# Mutational analysis of a nanobody interface on a bacterial DNA repair methyltransferase

The most distinctive residue of this site was an isoleucine, held between a proline and a glycine on a surface loop, where it offered a greasy side chain to any binder. The target was the methylated-DNA--[protein]-cysteine S-methyltransferase from Gulosibacter, a member of a family that repairs alkylated DNA by moving the alkyl group onto one of its own cysteines. The binder was a nanobody. Structures and outcomes alike were computed: a model's judgement of each predicted interface, not a laboratory assay, sorted the mutants.

Target sequence: MTELTWQSHPTPIGELEIAATDRGIALVAFGRTEAERKLRMHPELRLATEPDARAQAHLQLAARQIDEYFARERREFSVPLDLLGTTGFLALAQQTLARIPYGETVSYGELAEMTGHPRAARAAGTACATNPLPILRPCHRVVRADGSLGQYGGTPAVKRFLLELEGGA

Starting nanobody: EVQLVESGGGLVQAGGSLRLSCAASGSTSNIFAMGWYRQAPGKQRVVVASIIYNGSLYYSNSVKGRFTISRDNAKNTVYLQMNSLKPEDTAVYYCWLYDFSASSYWGQGTQVTVSS

A model of the two together, with the target as the first chain:
Amino acid sequence: MTELTWQSHPTPIGELEIAATDRGIALVAFGRTEAERKLRMHPELRLATEPDARAQAHLQLAARQIDEYFARERREFSVPLDLLGTTGFLALAQQTLARIPYGETVSYGELAEMTGHPRAARAAGTACATNPLPILRPCHRVVRADGSLGQYGGTPAVKRFLLELEGGA
Amino acid sequence: EVQLVESGGGLVQAGGSLRLSCAASGSTSNIFAMGWYRQAPGKQRVVVASIIYNGSLYYSNSVKGRFTISRDNAKNTVYLQMNSLKPEDTAVYYCWLYDFSASSYWGQGTQVTVSS
């Protein structure tokens, strides 16, 4: 049983719901409805009845780094992440997202190649759609081969905003 | 199509106040966010404050506690009250509207100059 400390954090594109364990940030969601849906996907998790000091420290660090990112003062995140013991191809692809540089994009096929599984583009798309840590693990940088946005857990407006933030330098 | 009309910029002494306003007209039924960006000479345009469709507010750390954004939904007008102005607030301020179709609309910009 893993306890989550949960906090809302304002951004230019709306509230982020951010949840942490004592090991790091475990979930990021665009709004409360998405956060509740992500929590239901993880029945091993429960909301902490009391704030955990280590989880609060992770949340404070994440909030600061997110503010710096939207101010165009940060391009990479160093806040600890808790991957909740995830394994398999989805976890591999989600971990591989961090290798996509700020201001660049790759296709779903290119992400699959980066994992060492070049034929797994559809599964790479699933990994992006189910990414528990958007922004911190940059699934917004994965697009279709023709440059169109493709599927995303948030809205197309949010994905486009993040791409333009990174590319408009 | 959306048009944004800004007003309220000018020259002010440090510690002073200004109020910016921006009226949106045209196809305004699909607004995701409205807000203000600024661009200092030689710098990138960056967000100052925004209000999203559900009323949530955002302020950059450099303006928290000094600036207040508000919106009159009936008029599709957004305001930026800027208090305790500093020389580093000197910039062109742009009204921004972002719709659910991921289109950005920008005003022409209004100069704010804060003298020391």
């Amino acid at each position: 049983m893993t306890e989550l400390t949960w906090q809302s954090h304002p951004t230019p594109i709306g509230e982020l719901e951010i949840a942490a364990t004592d090991r790091g940030i475990a979930l990021v969601a665009f709004g409360r409805t998405e956060a509740e849906r992500k929590l239901r996907m993880h029945p091993e998790l429960r909301l902490a009845t009391e704030p955990d000091a280590r989880a609060q420290a992770h949340l404070q660090l994440a909030a600061r780094q997110i503010d710096e990112y939207f101010a165009r003062e940060r391009r990479e995140f160093s806040v600890p992440l808790d991957l909740l013991g995830t394994t398999g191809f989805l976890a591999l692809a989600q971990q591989t997202l961090a290798r996509i540089p700020y201001g660049e994009t790759v296709s779903y096929g290119e992400l699959a190649e980066m994992t060492g599984h070049p034929r797994a583009a559809r599964a790479a798309g699933t990994a992006c759609a189910t990414n528990p840590l958007p922004i911190l693990r940059p699934c917004h940088r994965v697009v279709r081969a023709d440059g169109s946005l493709g599927q995303y857990g948030g809205t197309p407006a949010v994905k486009r905003f993040l791409l333009e933030l990174e590319g408009g330098a | 199509e959306v048009q944004l009309v800004e007003s309220g910029g000018g020259l002010v002494q440090a510690g002073g106040s200004l109020r910016l306003s921006c009226a949106a007209s045209g196809s305004t039924s699909n607004i995701f966010a409205m807000g203000w960006y600024r661009q200092a000479p030689g710098k990138q345009r960056v967000v100052v404050a925004s209000i999203i469709y559900n009323g949530s507010l955002y302020y950059s750390n450099s303006v928290k506690g000094r600036f207040t954004i508000s919106r009159d939904n009936a008029k599709n007008t957004v305001y930026l009250q800027m208090n305790s102005l500093k020389p580093e607030d000197t910039a062109v301020y742009y009204c921004w509207l972002y719709d659910f179709s991921a289109s950005s609309y920008w005003g022409q910009g209004t100069q704010v100059t804060v003298s020391s």

Numbering ran sequentially along each chain, not by an antibody scheme. The isoleucine was target Ile13, in the loop from Pro10 to Gly14. Beside it lay target Ala157, Val158, Arg160 and Phe161, with Arg72 at the edge. In the starting model, binder Phe32 (CDR1) and Ile52 (CDR2) lay against Ile13, Tyr58 covered the prolines, and Trp96 and Tyr98 (CDR3) met Phe161. Each mutant was compared with the incumbent, the best design up to that point.

## 1. Phe32Asn + Ile52Val

The first mutant altered both binder residues that touched target Ile13. Phe32 rested its ring on that residue, while Ile52 covered Ile13 and Gly14. Computed binding stayed about level, and the incumbent was retained. Asn32 only grazed Ile13, whereas Val52 kept both of the old contacts. Binder Trp96 and Tyr98 also moved onto Ile13, which may have offset the lost ring, though the pair cannot be separated.

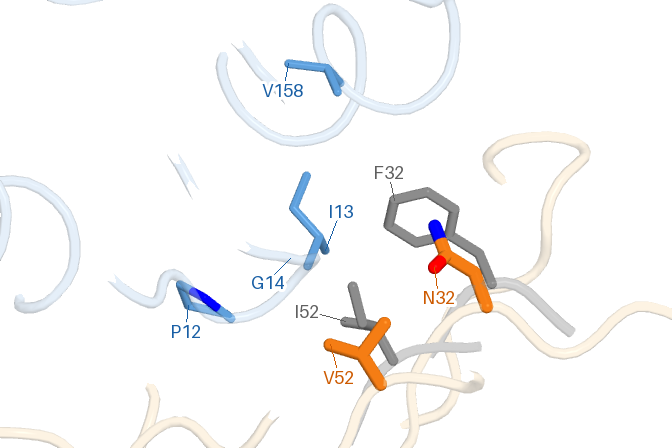
Close-up of Phe32Asn + Ile52Val, with the old side chains gray, the new ones orange and target residues Pro12, Ile13, Gly14 and Val158 blue. Dashes in these pictures mark polar contacts in a single prediction; the discussion ignores those that don't recur across predictions.

## 2. Ile52Leu

Here Ile52, still in contact with target Ile13 and Gly14, was exchanged for its isomer leucine. The replacement was predicted to be deleterious, and the incumbent stood. Leu52 touched the same two target residues, so the contacts do not explain the loss. The different branching of the side chain may have fitted the loop less well.

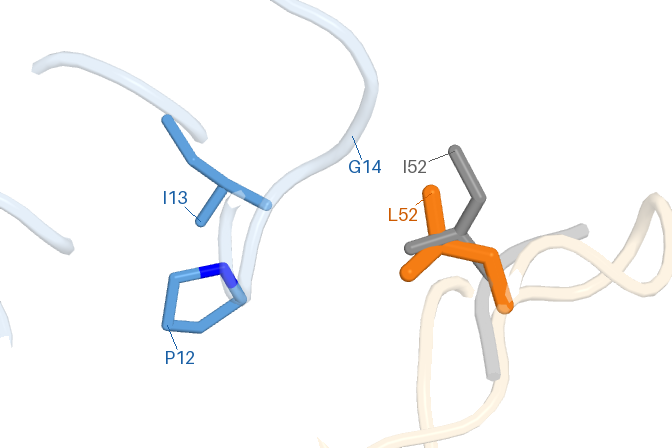
Close-up of Ile52Leu beside target Pro12, Ile13 and Gly14.

## 3. Phe32Leu + Ser104Thr

This mutant joined a CDR1 replacement to one in CDR3. Phe32 lay on target Ile13, and Ser104 was only just within reach of target Glu164. The double mutant was much less likely to bind, by the model, and was set aside. No reliable placement emerged, so there were no new contacts to read. Leucine is greasy but lacks an aromatic ring, a possible weakness at position 32, but the pair leaves the cause open.

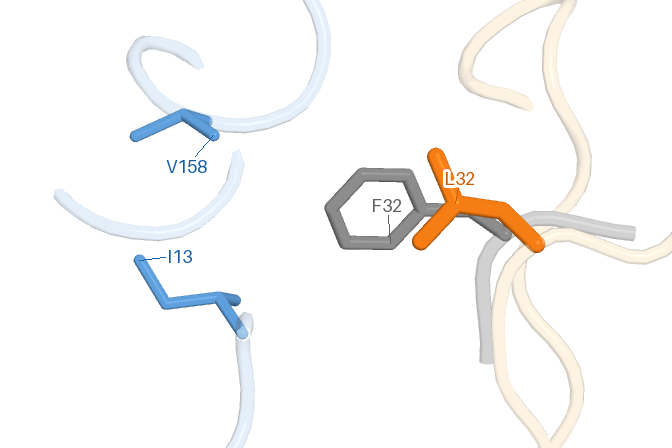
Close-up of Phe32Leu, laid onto the earlier design's pose, near target Ile13 and Val158.

## 4. Ala102Pro + Ser104Gly

Both replacements fell in CDR3. Ala102 sat against target Ala157 and Arg160, and Ser104 made a marginal approach to target Glu164. Together they were expected to hurt binding badly, and the incumbent remained. The model gave no dependable pose. Proline stiffens a backbone and glycine loosens it, so the loop's shape may have suffered, but neither replacement can be blamed alone.

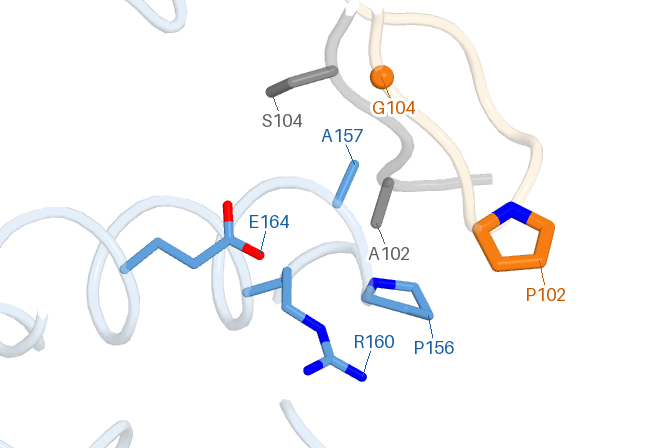
Close-up of Ala102Pro + Ser104Gly, laid onto the earlier design's pose, near target Pro156, Ala157, Arg160 and Glu164.

## 5. Ser56Thr

Ser56, in CDR2, came close to target Glu15 without firm contact. Threonine kept the hydroxyl and added a methyl group. Computed binding went down, and serine was kept. Thr56 actually lay more fully against Glu15, so contact alone does not account for the result. The added methyl may simply have been unwelcome beside a charged side chain.

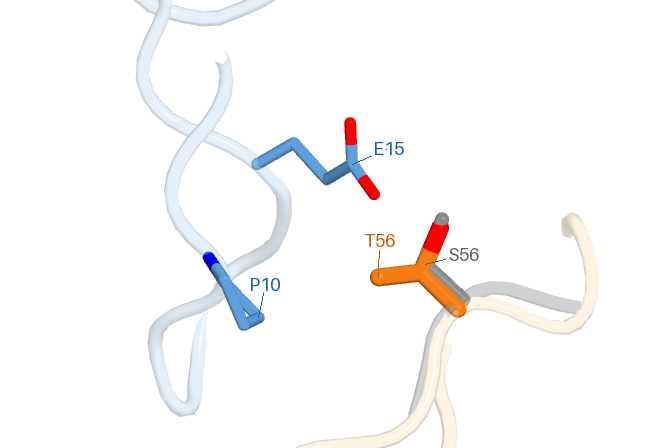
Close-up of Ser56Thr beside target Pro10 and Glu15.

## 6. Leu57Val

Leu57, the neighbouring CDR2 residue, skimmed target Pro10. Its replacement by the shorter valine was predicted to be neutral, and the incumbent was unchanged. Val57 skimmed Pro10 in the same way. A side chain so lightly engaged probably had little to lose from a small trim.

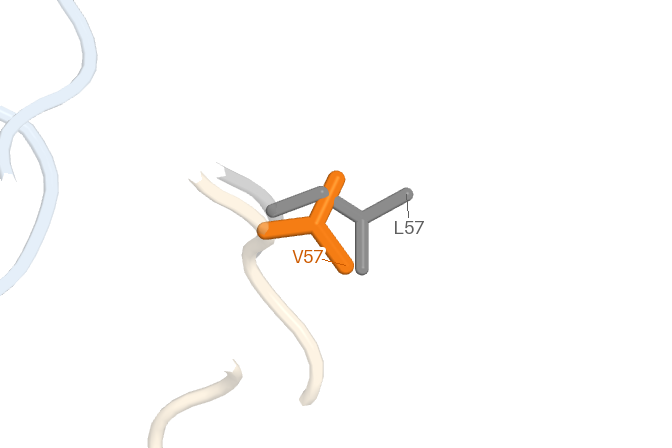
Close-up of Leu57Val, with no target residue near enough to be drawn.

## 7. Tyr58Asp + Ala102Val

Tyr58 spread over target Pro10, Thr11 and Pro12, and Ala102 touched Ala157 and Arg160. The mutant put an acid in place of the first and a larger greasy residue in place of the second. By the model it was far less likely to bind, and neither replacement was carried forward. No trustworthy pose was returned. Aspartate cannot cover prolines as an aromatic ring does, which may have contributed, but the part played by Val102 is unknown.

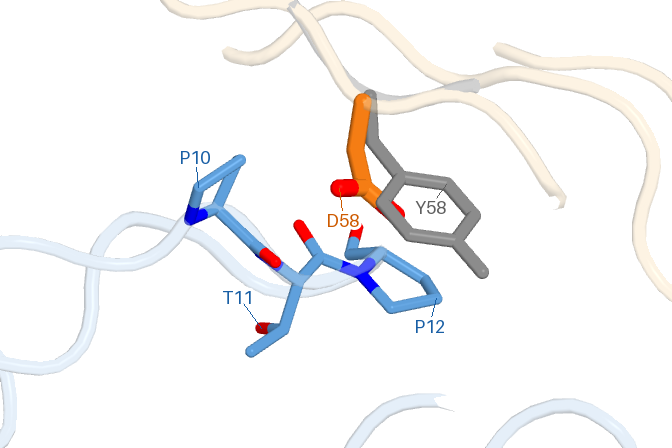
Close-up of Tyr58Asp, laid onto the earlier design's pose, near target Pro10, Thr11 and Pro12.

## 8. Phe32Tyr

Phe32, still resting on target Ile13, was replaced by tyrosine, which keeps the ring and adds a hydroxyl. The change was predicted to be beneficial, and Tyr32 passed into the new incumbent. Its side chain hydrogen-bonded to the backbone of Ile13 while the ring stayed on Ile13 and also reached Ala157. The likely gain was a polar bond added without giving up the greasy contact.

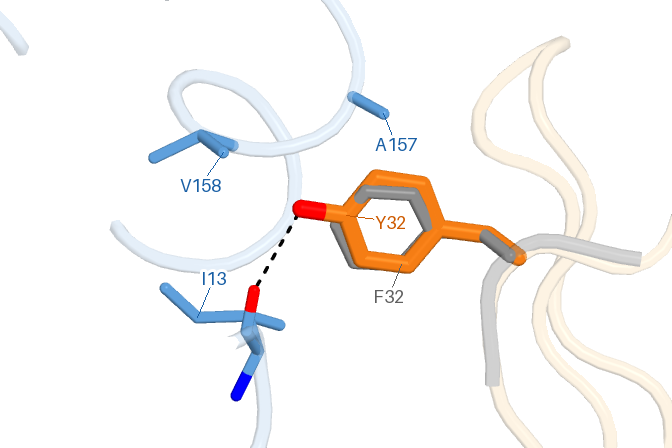
Close-up of Phe32Tyr beside target Ile13, Ala157 and Val158.

## 9. Ser56Thr

The threonine replacement was made again, now alongside Tyr32. Ser56 still made only slight contact with target Glu15. Once more the model expected it to hurt, and serine stayed in the incumbent. Thr56 again rested more fully on Glu15, and again the contacts offered no explanation. The penalty evidently did not depend on having phenylalanine at position 32.

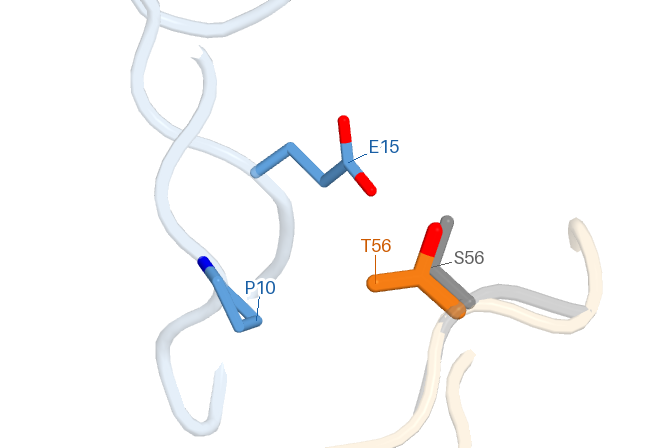
Close-up of Ser56Thr, made in the Tyr32 design, beside target Pro10 and Glu15.

## 10. Ser101Asp + Ala102Gly

Ser101 had no lasting contact with the target, while its CDR3 neighbour Ala102 lay against target Ala157 and Arg160. The pair of replacements sent computed binding down sharply, and the incumbent was kept. No pose could be relied on. Glycine removed the small methyl group that had met the target and may have loosened the loop, but the new charge at 101 is an equally open suspect.

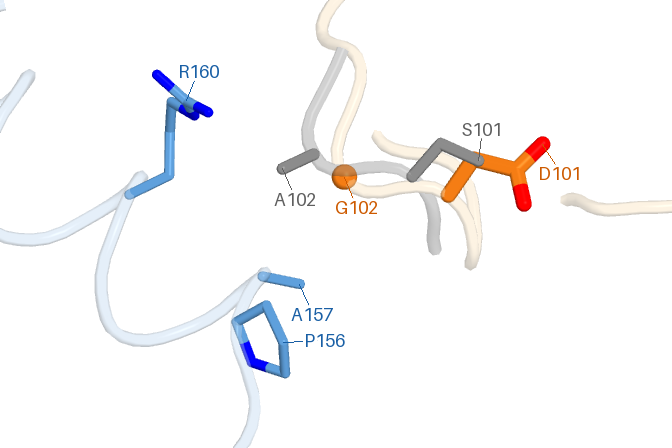
Close-up of Ser101Asp + Ala102Gly, laid onto the earlier design's pose, near target Pro156, Ala157 and Arg160.

## 11. Tyr32Leu

Tyr32 was now hydrogen-bonded to the backbone of target Ile13 and in contact with Ile13 and Ala157. Leucine in its place was predicted to be strongly deleterious, and Tyr32 was retained. The whole pose moved, leaving Leu32 against target Ala71 instead. Leucine has neither the ring nor the hydroxyl, and losing them probably weakened the hold on Ile13.

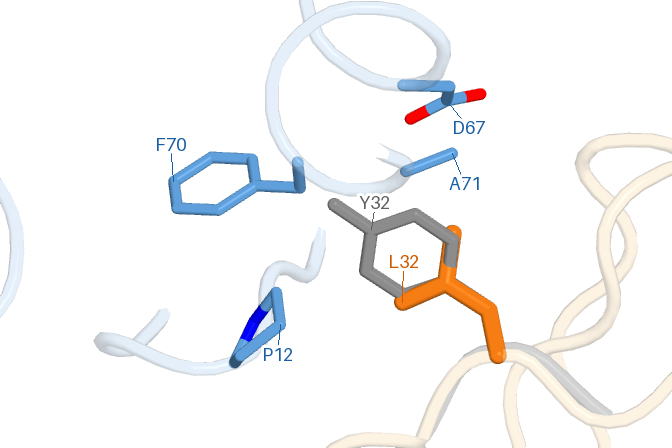
Close-up of Tyr32Leu, with the old binder laid onto the new pose, near target Pro12, Asp67, Phe70 and Ala71.

## 12. Tyr32Gly

The same tyrosine, with the same contacts to target Ile13 and Ala157, was next cut back to glycine. A severe loss of binding was computed, and the incumbent stood. Gly32 held no lasting contact and the pose shifted. Binder Ile52 came away from Ile13, and Asn61 lost its hydrogen bond to target Asp67, though Trp96 gained Pro12. With no side chain at 32, an anchor for the loop was probably missing.

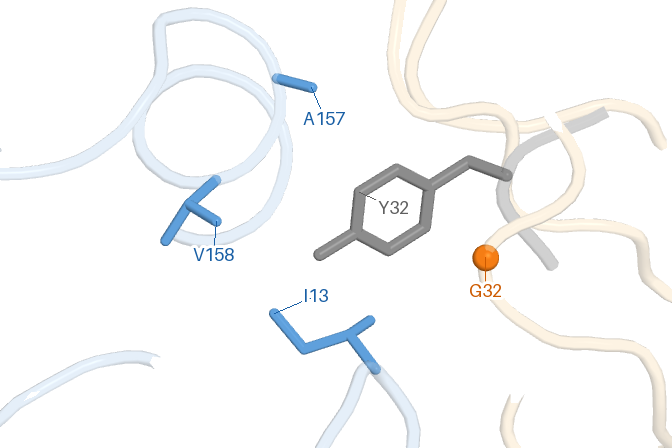
Close-up of Tyr32Gly beside target Ile13, Ala157 and Val158.

## 13. Ile52Thr + Tyr98Asn

Ile52 lay on target Ile13 and Gly14. Tyr98 was more deeply engaged: its side chain hydrogen-bonded to the backbone of Ala157 and Phe161 and rested on both. This mutant made both positions smaller and more polar, and it was predicted to bind far better. Both replacements entered the new incumbent. Thr52 stayed on Ile13, and Asn98 kept the bond to Ala157 but left Phe161, which binder Tyr37 then covered. That exchange may have preserved the aromatic contact, but how the gain divides between the two replacements is unresolved.

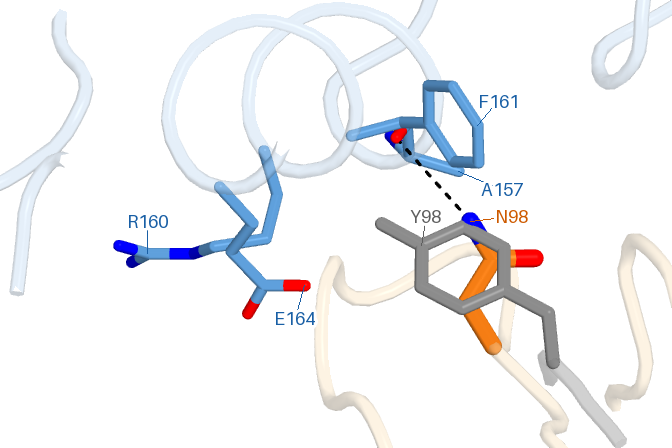
Close-up of Tyr98Asn beside target Ala157, Arg160, Phe161 and Glu164.

## 14. Tyr32Leu

Leucine was tried again in the new incumbent, where Tyr32 bonded to the backbone of target Ile13 and touched Ile13, Ala157 and Val158. The model again judged the mutant far less likely to bind, so tyrosine stayed. Leu32 did remain on Ile13, but Asn98 lost its bond to Ala157 and Tyr37 its contact with Phe161. Greasy contact with Ile13 was apparently not enough without the ring and hydroxyl.

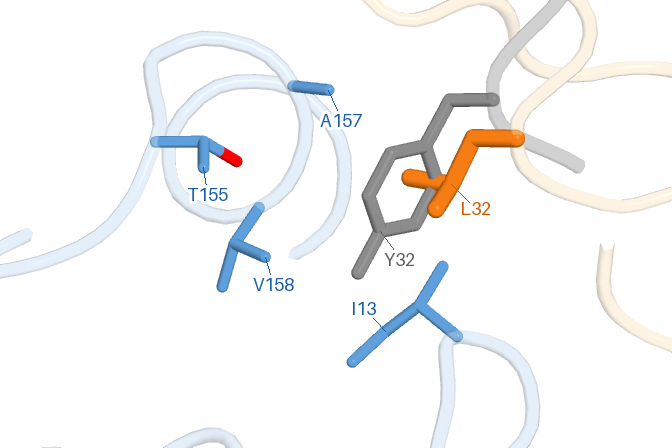
Close-up of Tyr32Leu, made in the Thr52 and Asn98 design, beside target Ile13, Thr155, Ala157 and Val158.

## 15. Asp99Gln

Asp99, in CDR3, made only passing contact with target Ala157. Glutamine removed its charge but kept it polar. Little change in binding was predicted, and the incumbent was kept. Gln99 touched Ala157 just as lightly, although binder Ser50 no longer rested on Pro12. The charge probably mattered little at so slight a contact.

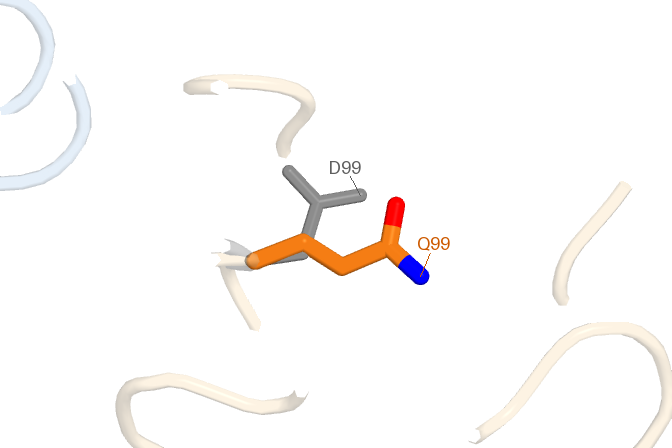
Close-up of Asp99Gln, with no target residue near enough to be drawn.

## 16. Ser50Tyr + Tyr58His

Ser50 bonded through its side chain to the backbone of target Pro12 and rested on that residue, while Tyr58 covered Thr11 and Pro12. Replacing both was expected to hurt greatly, and neither replacement was adopted. The model found no convincing pose. A bulky tyrosine may not have fitted where a small serine had, but the simultaneous change at 58 prevents a firm assignment.

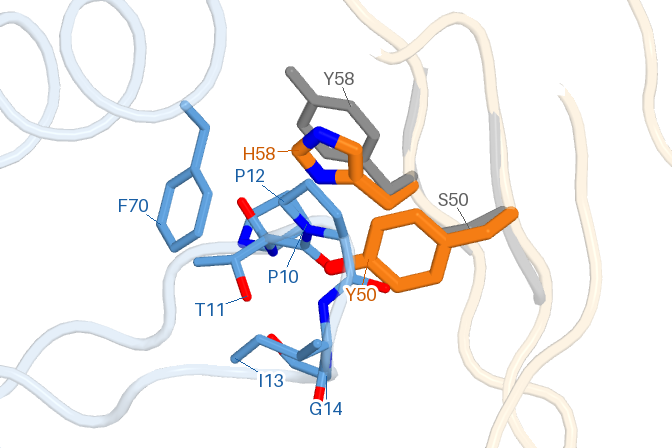
Close-up of Ser50Tyr + Tyr58His, laid onto the earlier design's pose, near target Pro10, Thr11, Pro12, Ile13, Gly14 and Phe70.

## The best design and what the target favored

The overall best was the mutant from section 13, which carried Phe32Tyr, Ile52Thr and Tyr98Asn. It was predicted to bind far better than the starting nanobody, with a confidently modelled interface.

Final nanobody: EVQLVESGGGLVQAGGSLRLSCAASGSTSNIYAMGWYRQAPGKQRVVVASITYNGSLYYSNSVKGRFTISRDNAKNTVYLQMNSLKPEDTAVYYCWLNDFSASSYWGQGTQVTVSS

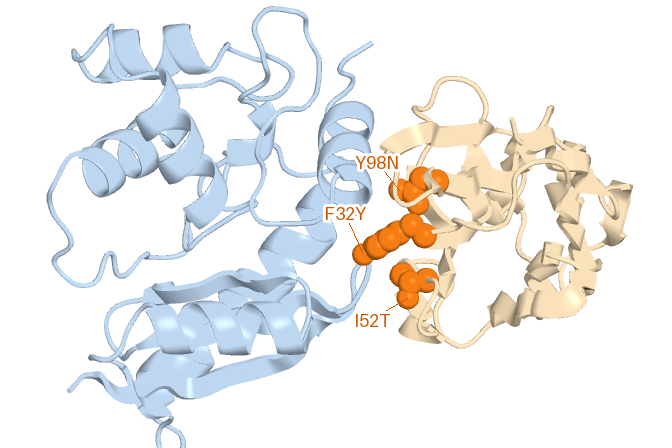
The whole final complex, with the target pale blue, the binder pale orange and the side chains that differ from the start shown as orange spheres.

The predictions favored a binder that gripped the Ile13 loop with an aromatic side chain able to form a hydrogen bond. Position 32 carried the clearest lesson: tyrosine surpassed phenylalanine, while leucine and glycine each cost the Tyr32 designs heavily. Asparagine was tolerated there only in the original design, together with Val52.

At position 52, a side chain branched next to the backbone seemed to suit Ile13. Isoleucine, valine and threonine all appeared in competitive designs, whereas leucine fared worse. Asparagine at 98 was favorable alongside Thr52, but its own share remains unknown. It kept a bond to the backbone of Ala157 while Tyr37 covered Phe161.

Around these positions, the predictions favored keeping a small hydroxyl residue at 50 for Pro12, an aromatic residue at 58 for the Thr11 and Pro12 stretch, and alanine at 102 beside Pro156 and Arg160. Every mutant altered at these three positions fell far behind, but always with a second replacement, so this advice is provisional. Serine was preferred to threonine at 56, near Glu15, in two successive incumbents. Positions 57 and 99 tolerated modest replacements. What the predictions advised against most clearly was losing the aromatic ring at 32 once tyrosine was in place; bulk at 50 and an acid at 58 are best avoided too, with less certainty.